Client: The target is a bacterial thioesterase domain-containing protein: MSTPSSSRLASRAPDSHDRAVPFSISYPTRHTDTFTDTGFVHAGVLLALTELAYAAFEEHCGVSKPDHVVAVQRETRAVYHAPLPWRDGATIEVTTTSADDRGFEQEFSVRSTARGTPVATFVHSWAWLDTVSGRGVPLPPDVQYLLQRGGPPS

The starting design is an 87-residue minibinder: FKLIFEQSTKDEEKLEKAKEALKKALKEVKEEFKKKGIEFKVTFDKSKNKKGESVLTTEFKMPMANMELMMKLSDVVYEVYLKYLLQ

Predicted starting complex, target first:
Amino acid sequence: MSTPSSSRLASRAPDSHDRAVPFSISYPTRHTDTFTDTGFVHAGVLLALTELAYAAFEEHCGVSKPDHVVAVQRETRAVYHAPLPWRDGATIEVTTTSADDRGFEQEFSVRSTARGTPVATFVHSWAWLDTVSGRGVPLPPDVQYLLQRGGPPS
Amino acid sequence: FKLIFEQSTKDEEKLEKAKEALKKALKEVKEEFKKKGIEFKVTFDKSKNKKGESVLTTEFKMPMANMELMMKLSDVVYEVYLKYLLQ
Repeated sequence: MSTPSSSRLASRAPDSHDRAVPFSISYPTRHTDTFTDTGFVHAGVLLALTELAYAAFEEHCGVSKPDHVVAVQRETRAVYHAPLPWRDGATIEVTTTSADDRGFEQEFSVRSTARGTPVATFVHSWAWLDTVSGRGVPLPPDVQYLLQRGGPPS
Repeated sequence: FKLIFEQSTKDEEKLEKAKEALKKALKEVKEEFKKKGIEFKVTFDKSKNKKGESVLTTEFKMPMANMELMMKLSDVVYEVYLKYLLQ
């Protein structure tokens, strides 16, 4: 029981075993990303930015797919909250909302970088596919963990 | 593959106008992409959410994800949202 210096070192990371690591990217949106008359970024550009965010997220997590395995999109849902003036820039936060042996789902929260306000929410659902057999590949438990953590093991 | 948009409003009349405008714009998109050999199906569903708001769900089905088409459909849905539903 006696730990003479425990008060300085008593703090734990009590949330370390349950903690998801926040992940986002920022993109400096340009005038050429807009509808000419509005100054607002195209919705198609916002969608394309989620592909960029997903690529960055996967690399950050350290996920590697076996040879002949690809991720395929099964479904995308989108909700628009507010227009994005191009001068604001876009920040895209990526969260894996579920993962199991059959696939995974991720939420992409797009916000104005300048104002921090919500612009759009996209949800992508994915599965791993074996390109040789054409059949679904179970998601390995370590991949499920890395995706839900949102980063490499601490 | 499915691409799904949800749009809600307290004003059901605005939602109906948005739905009709979207149908018209999508007819043009279907003709444009058919010339490229790219086809899709669209369905609309209307419902109420827990807050009592009218919800329009627009679902596009295509054999596989196609980024050019998905970006175009996103823009069409978004322009309708901006014109009819944004307060």

How does it sit?

Consultant: Every structure and outcome here is computed, not measured. The binder's first strand pairs with a target strand, with Lys2, Ile4 and Glu6 making backbone hydrogen bonds to target Arg74, Thr76 and Ala78. Its second helix lies across target Ala43, Gly44, Leu47 and Tyr80, and binder Asp75 hydrogen-bonds to target His42 and the backbone of Ala43 and Gly44.

Client: What does Glu6→Asp do in the binder's first strand?

Consultant: It ranks about level with the start, which remains our reference, the best design so far. The shorter acid keeps the salt bridge to target Arg77 and the backbone bond to Ala78.

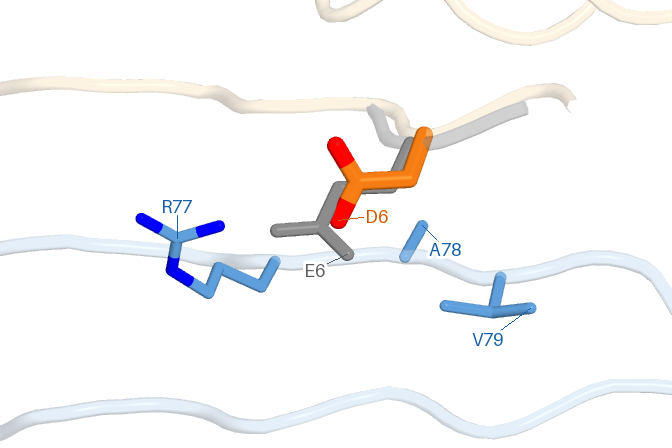
Glu6→Asp beside target Arg77, Ala78 and Val79, with the old side chain gray, the new one orange and target residues blue. Dashes in these pictures mark polar contacts in a single prediction; the text follows the consensus of the predictions, so the two can differ.

Client: And Tyr78→Phe, in the second helix?

Consultant: That is predicted to improve binding and becomes the reference. The ring still rests against target Ala43 and Tyr80 and now reaches Pro83. Losing the hydroxyl probably suits this largely nonpolar patch.

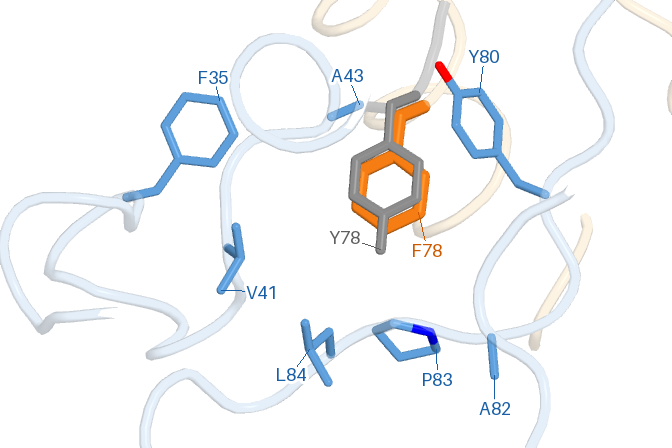
Tyr78→Phe among target Phe35, Ala43, Tyr80 and Pro83.

Client: What about Glu6→His?

Consultant: It ranks lower and is dropped. In the current reference, Glu6 has only its backbone bond to target Ala78. Histidine keeps that, hydrogen-bonds to target Arg77 and touches Val79, so the contacts don't explain the decline.

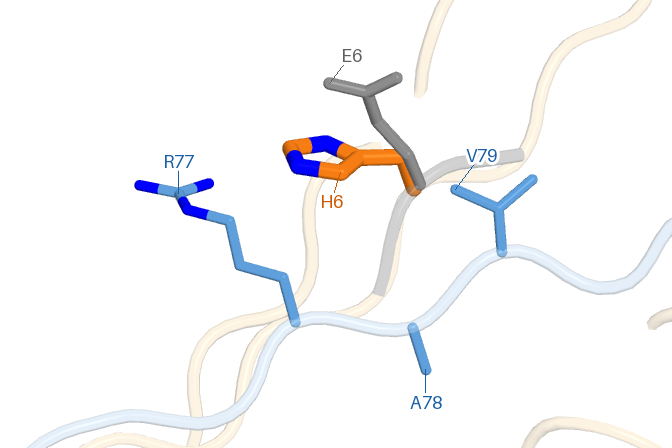
Glu6→His next to target Arg77, Ala78 and Val79.

Client: Suppose Leu3→Ala, Met71→Tyr, Asp75→Ala and Phe78→Glu come together?

Consultant: They are expected to hurt badly, so the reference stands. On the strand, Ala3 hardly reaches target Thr76. On the helix, Tyr71 trades target Ala48 for His42, Ala75 loses the aspartate's hydrogen bonds, and Glu78 gives up target Tyr80 and Pro83, though it bonds to the Ala43 backbone. The lost aspartate and a charge in a nonpolar patch are plausible causes, but this design cannot separate the four.

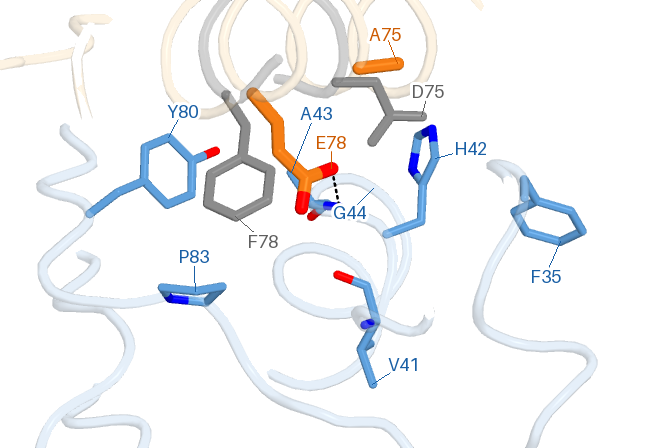
Phe78→Glu and Asp75→Ala with target His42, Ala43, Gly44, Tyr80 and Pro83.

Client: How does Phe78→Leu fare alone?

Consultant: It ranks far lower and is discarded. Leucine touches target Ala43 and Tyr80 but misses Pro83. Being hydrophobic is apparently not enough here, and the site seems to prefer a broad, flat ring.

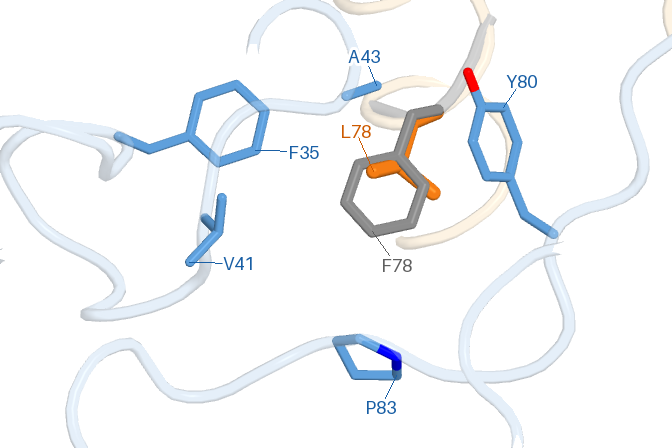
Phe78→Leu near target Ala43, Tyr80 and Pro83.

Client: What happens with Phe1→Met, at the strand's tip?

Consultant: This mutation is expected to help and is carried forward. Methionine keeps target Gln73, Arg74 and Glu75 but leaves Thr76, while binder Tyr81 loses its hydrogen bond to the backbone of target His81. A flexible chain may settle more easily here, though the contacts show no clear reason.

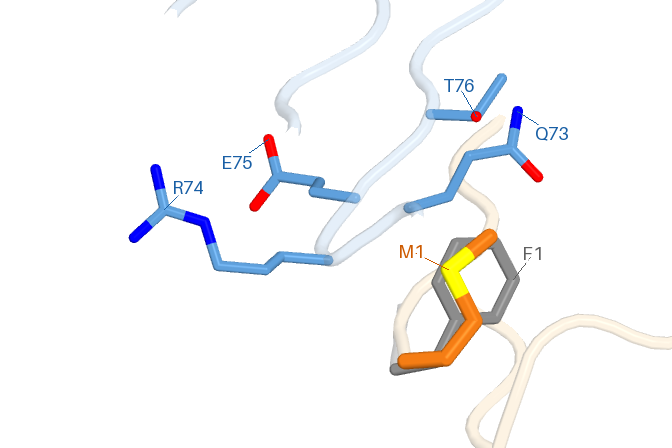
Phe1→Met alongside target Gln73, Arg74, Glu75 and Thr76.

Client: And Val80→Ile, in the second helix?

Consultant: The ranking hardly moves, so valine stays. Neither side chain makes lasting contact with the target.

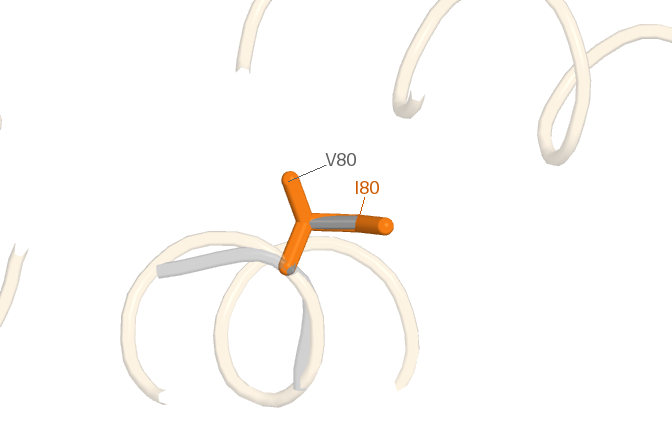
Val80→Ile, with no target residue near enough to draw.

Client: What comes of Lys2→Arg, Phe60→Val, Asn66→Tyr and Tyr81→Leu?

Consultant: The design ranks higher, and all four enter the reference. Arg2 retains the backbone bonds and now lies against target Glu75, forming a salt bridge. Binder positions 60, in the third strand, and 66, in a loop, have no stable target contact before or after. Leu81 only grazes target Tyr80, where tyrosine sat firmly, and binder Met67 leaves target Leu47. The salt bridge may contribute, but the gain belongs to the set.

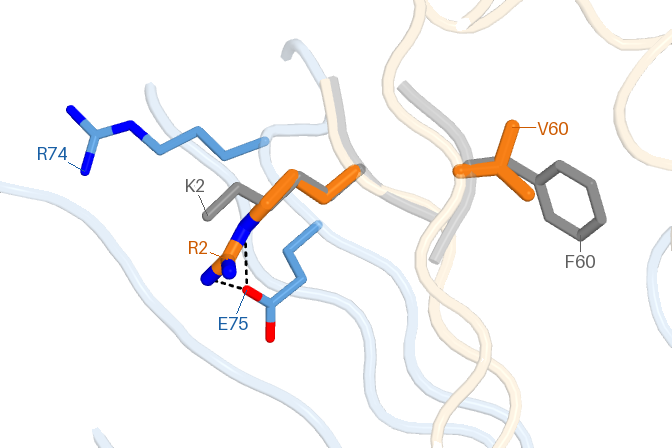
Lys2→Arg and Phe60→Val, with target Arg74 and Glu75.

Client: Then what does Arg2→Leu do?

Consultant: Predicted binding is about unchanged, and arginine is retained. Leucine loses the salt bridge to target Glu75 but preserves the backbone bonds, while binder Met67 gains target Leu47 and Ala48. The bridge therefore looks dispensable, unless those gains mask its loss.

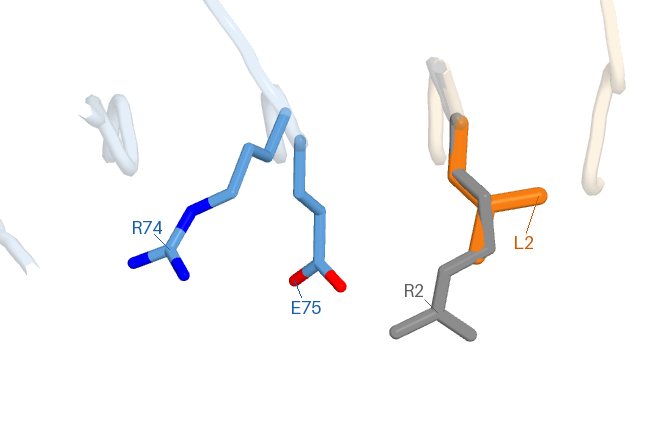
Arg2→Leu beside target Arg74 and Glu75.

Client: How about Glu79→His, on the helix?

Consultant: It comes out about even and isn't adopted. Glutamate leans on target Phe35 and histidine doesn't, which suggests that contact adds little.

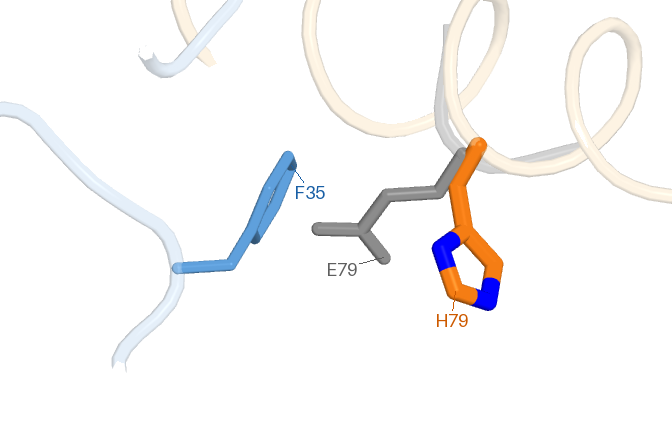
Glu79→His with target Phe35.

Client: Back on the strand, Ile4→Leu?

Consultant: No real change is expected, so isoleucine remains. Both isomers lie against target Glu75 and Arg77 and make backbone bonds to Thr76 and Ala78.

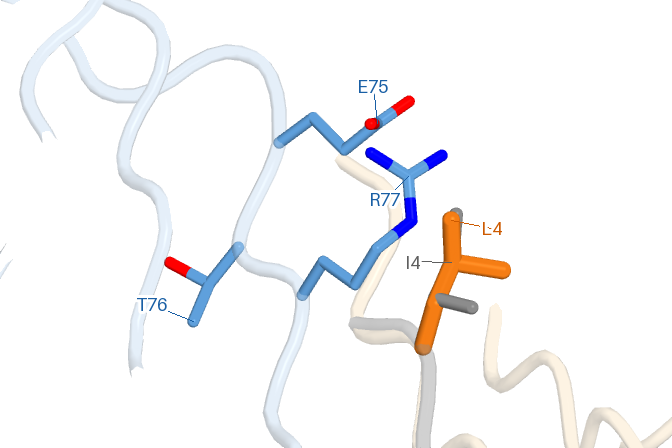
Ile4→Leu across from target Glu75, Thr76 and Arg77.

Client: What is the effect of Met71→Thr?

Consultant: It ranks alongside the reference without replacing it. The shorter threonine keeps target Gly44 but no longer reaches Ala48. Binder Met67 picks up target Leu47, perhaps compensating.

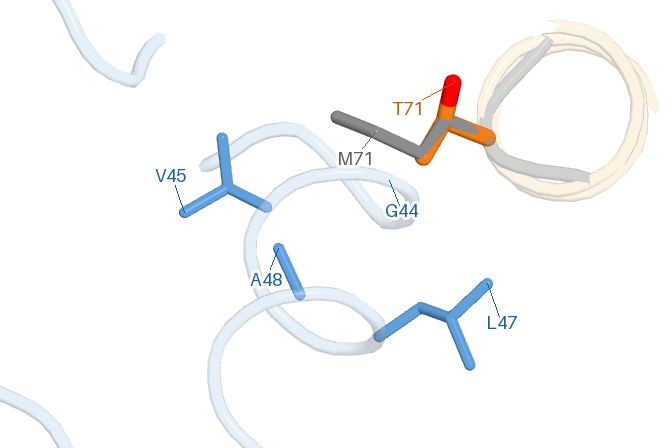
Met71→Thr facing target Gly44, Leu47 and Ala48.

Client: And Leu3→Asn?

Consultant: That is predicted to be neutral, and leucine stays. Asparagine still touches target Thr76, as binder Met1 and Met70 now do too. This contact doesn't seem to require a hydrophobic side chain.

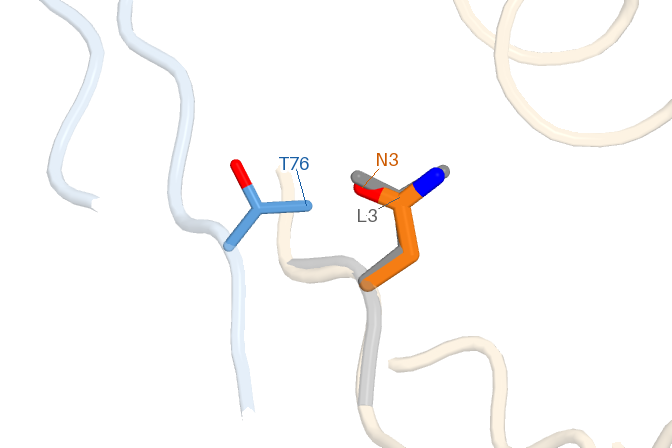
Leu3→Asn next to target Thr76.

Client: What about Met71→Tyr by itself?

Consultant: It ranks about the same, leaving the reference intact. Tyrosine keeps target Gly44 and Ala48, adds Leu47 and hydrogen-bonds to Glu51, while binder Met67 loses its contact with that glutamate. So this mutation probably wasn't the main problem in the earlier combination.

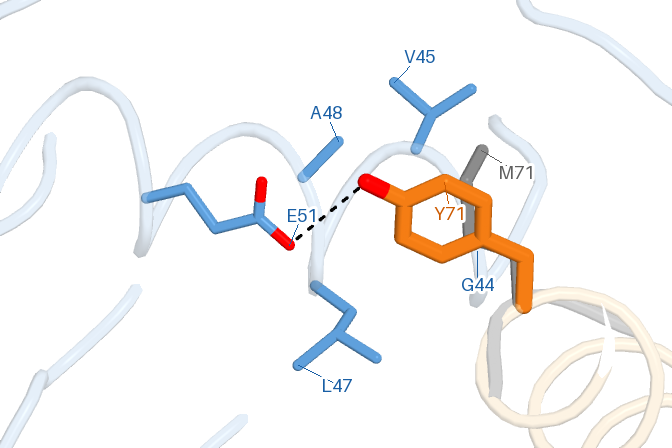
Met71→Tyr with target Gly44, Leu47, Ala48 and Glu51.

Client: How does Gln7→Ser compare?

Consultant: It is expected neither to help nor to hurt, and isn't kept. On the binder strand, glutamine only brushes target Tyr80, so little is lost when serine falls short.

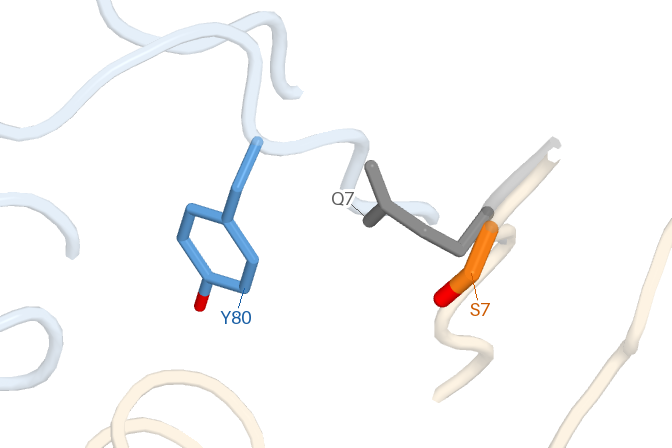
Gln7→Ser near target Tyr80.

Client: And Ile4→Lys, Glu6→Met, Ser74→Phe and Leu82→Ile together?

Consultant: They are predicted to impair binding severely, and none is retained. Lys4 adds a salt bridge to target Glu75, and Met6 lies against target Arg77. Where serine touched only target Ala43, Phe74 also reaches target Leu47, Ala78 and Phe122. Ile82 exchanges target Phe40 and Pro83 for Tyr80. Meanwhile binder Phe5 loses target Ala78 and Tyr80, and binder Phe78 loses target Pro83. The bulky Phe74 may displace those rings, although no mutation is isolated here.

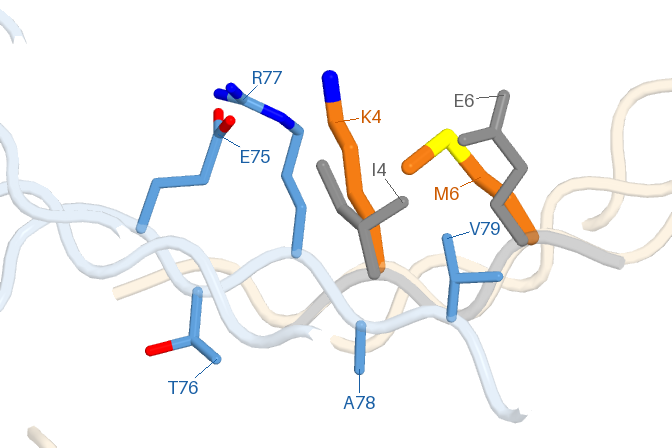
Ile4→Lys and Glu6→Met along target Glu75 through Val79.

Client: Which design is best overall?

Consultant: The one carrying Phe1→Met, Lys2→Arg, Phe60→Val, Asn66→Tyr, Tyr78→Phe and Tyr81→Leu. It ranks far higher than the start, and its interface is predicted with confidence.

Its sequence is: MRLIFEQSTKDEEKLEKAKEALKKALKEVKEEFKKKGIEFKVTFDKSKNKKGESVLTTEVKMPMAYMELMMKLSDVVFEVLLKYLLQ

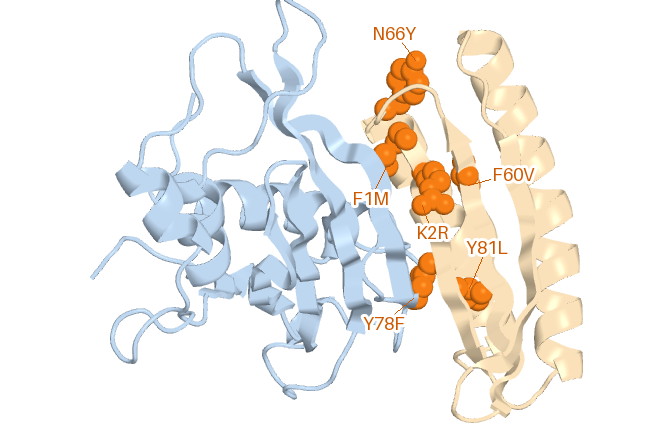
The whole final complex, with the target pale blue, the binder pale orange and side chains that differ from the start as orange spheres.

Client: So what does this target want from a binder?

Consultant: The predictions favor a strand paired with target Arg74 through Ala78, beside a helix covering target Ala43 and the patch around Tyr80 and Pro83. The clearest preference is phenylalanine at binder position 78, ahead of tyrosine and far ahead of leucine. Methionine is favored over phenylalanine at position 1.

Binder positions 2, 4 and 6 pair through the backbone and each tolerate some substitution, though histidine at 6 is disfavored. Position 71 accepts methionine, threonine or tyrosine, and the single mutations at 3, 7, 79 and 80 matter little.

Less certainly, since the evidence comes from combined mutations, the predictions favor keeping the binder's hydrogen-bonding Asp75, a small residue at 74, and the nonpolar contacts of Phe5 and Leu82. They argue against a charge at binder position 78, and against gaining contacts at the expense of the rings seated on target Tyr80 and Pro83.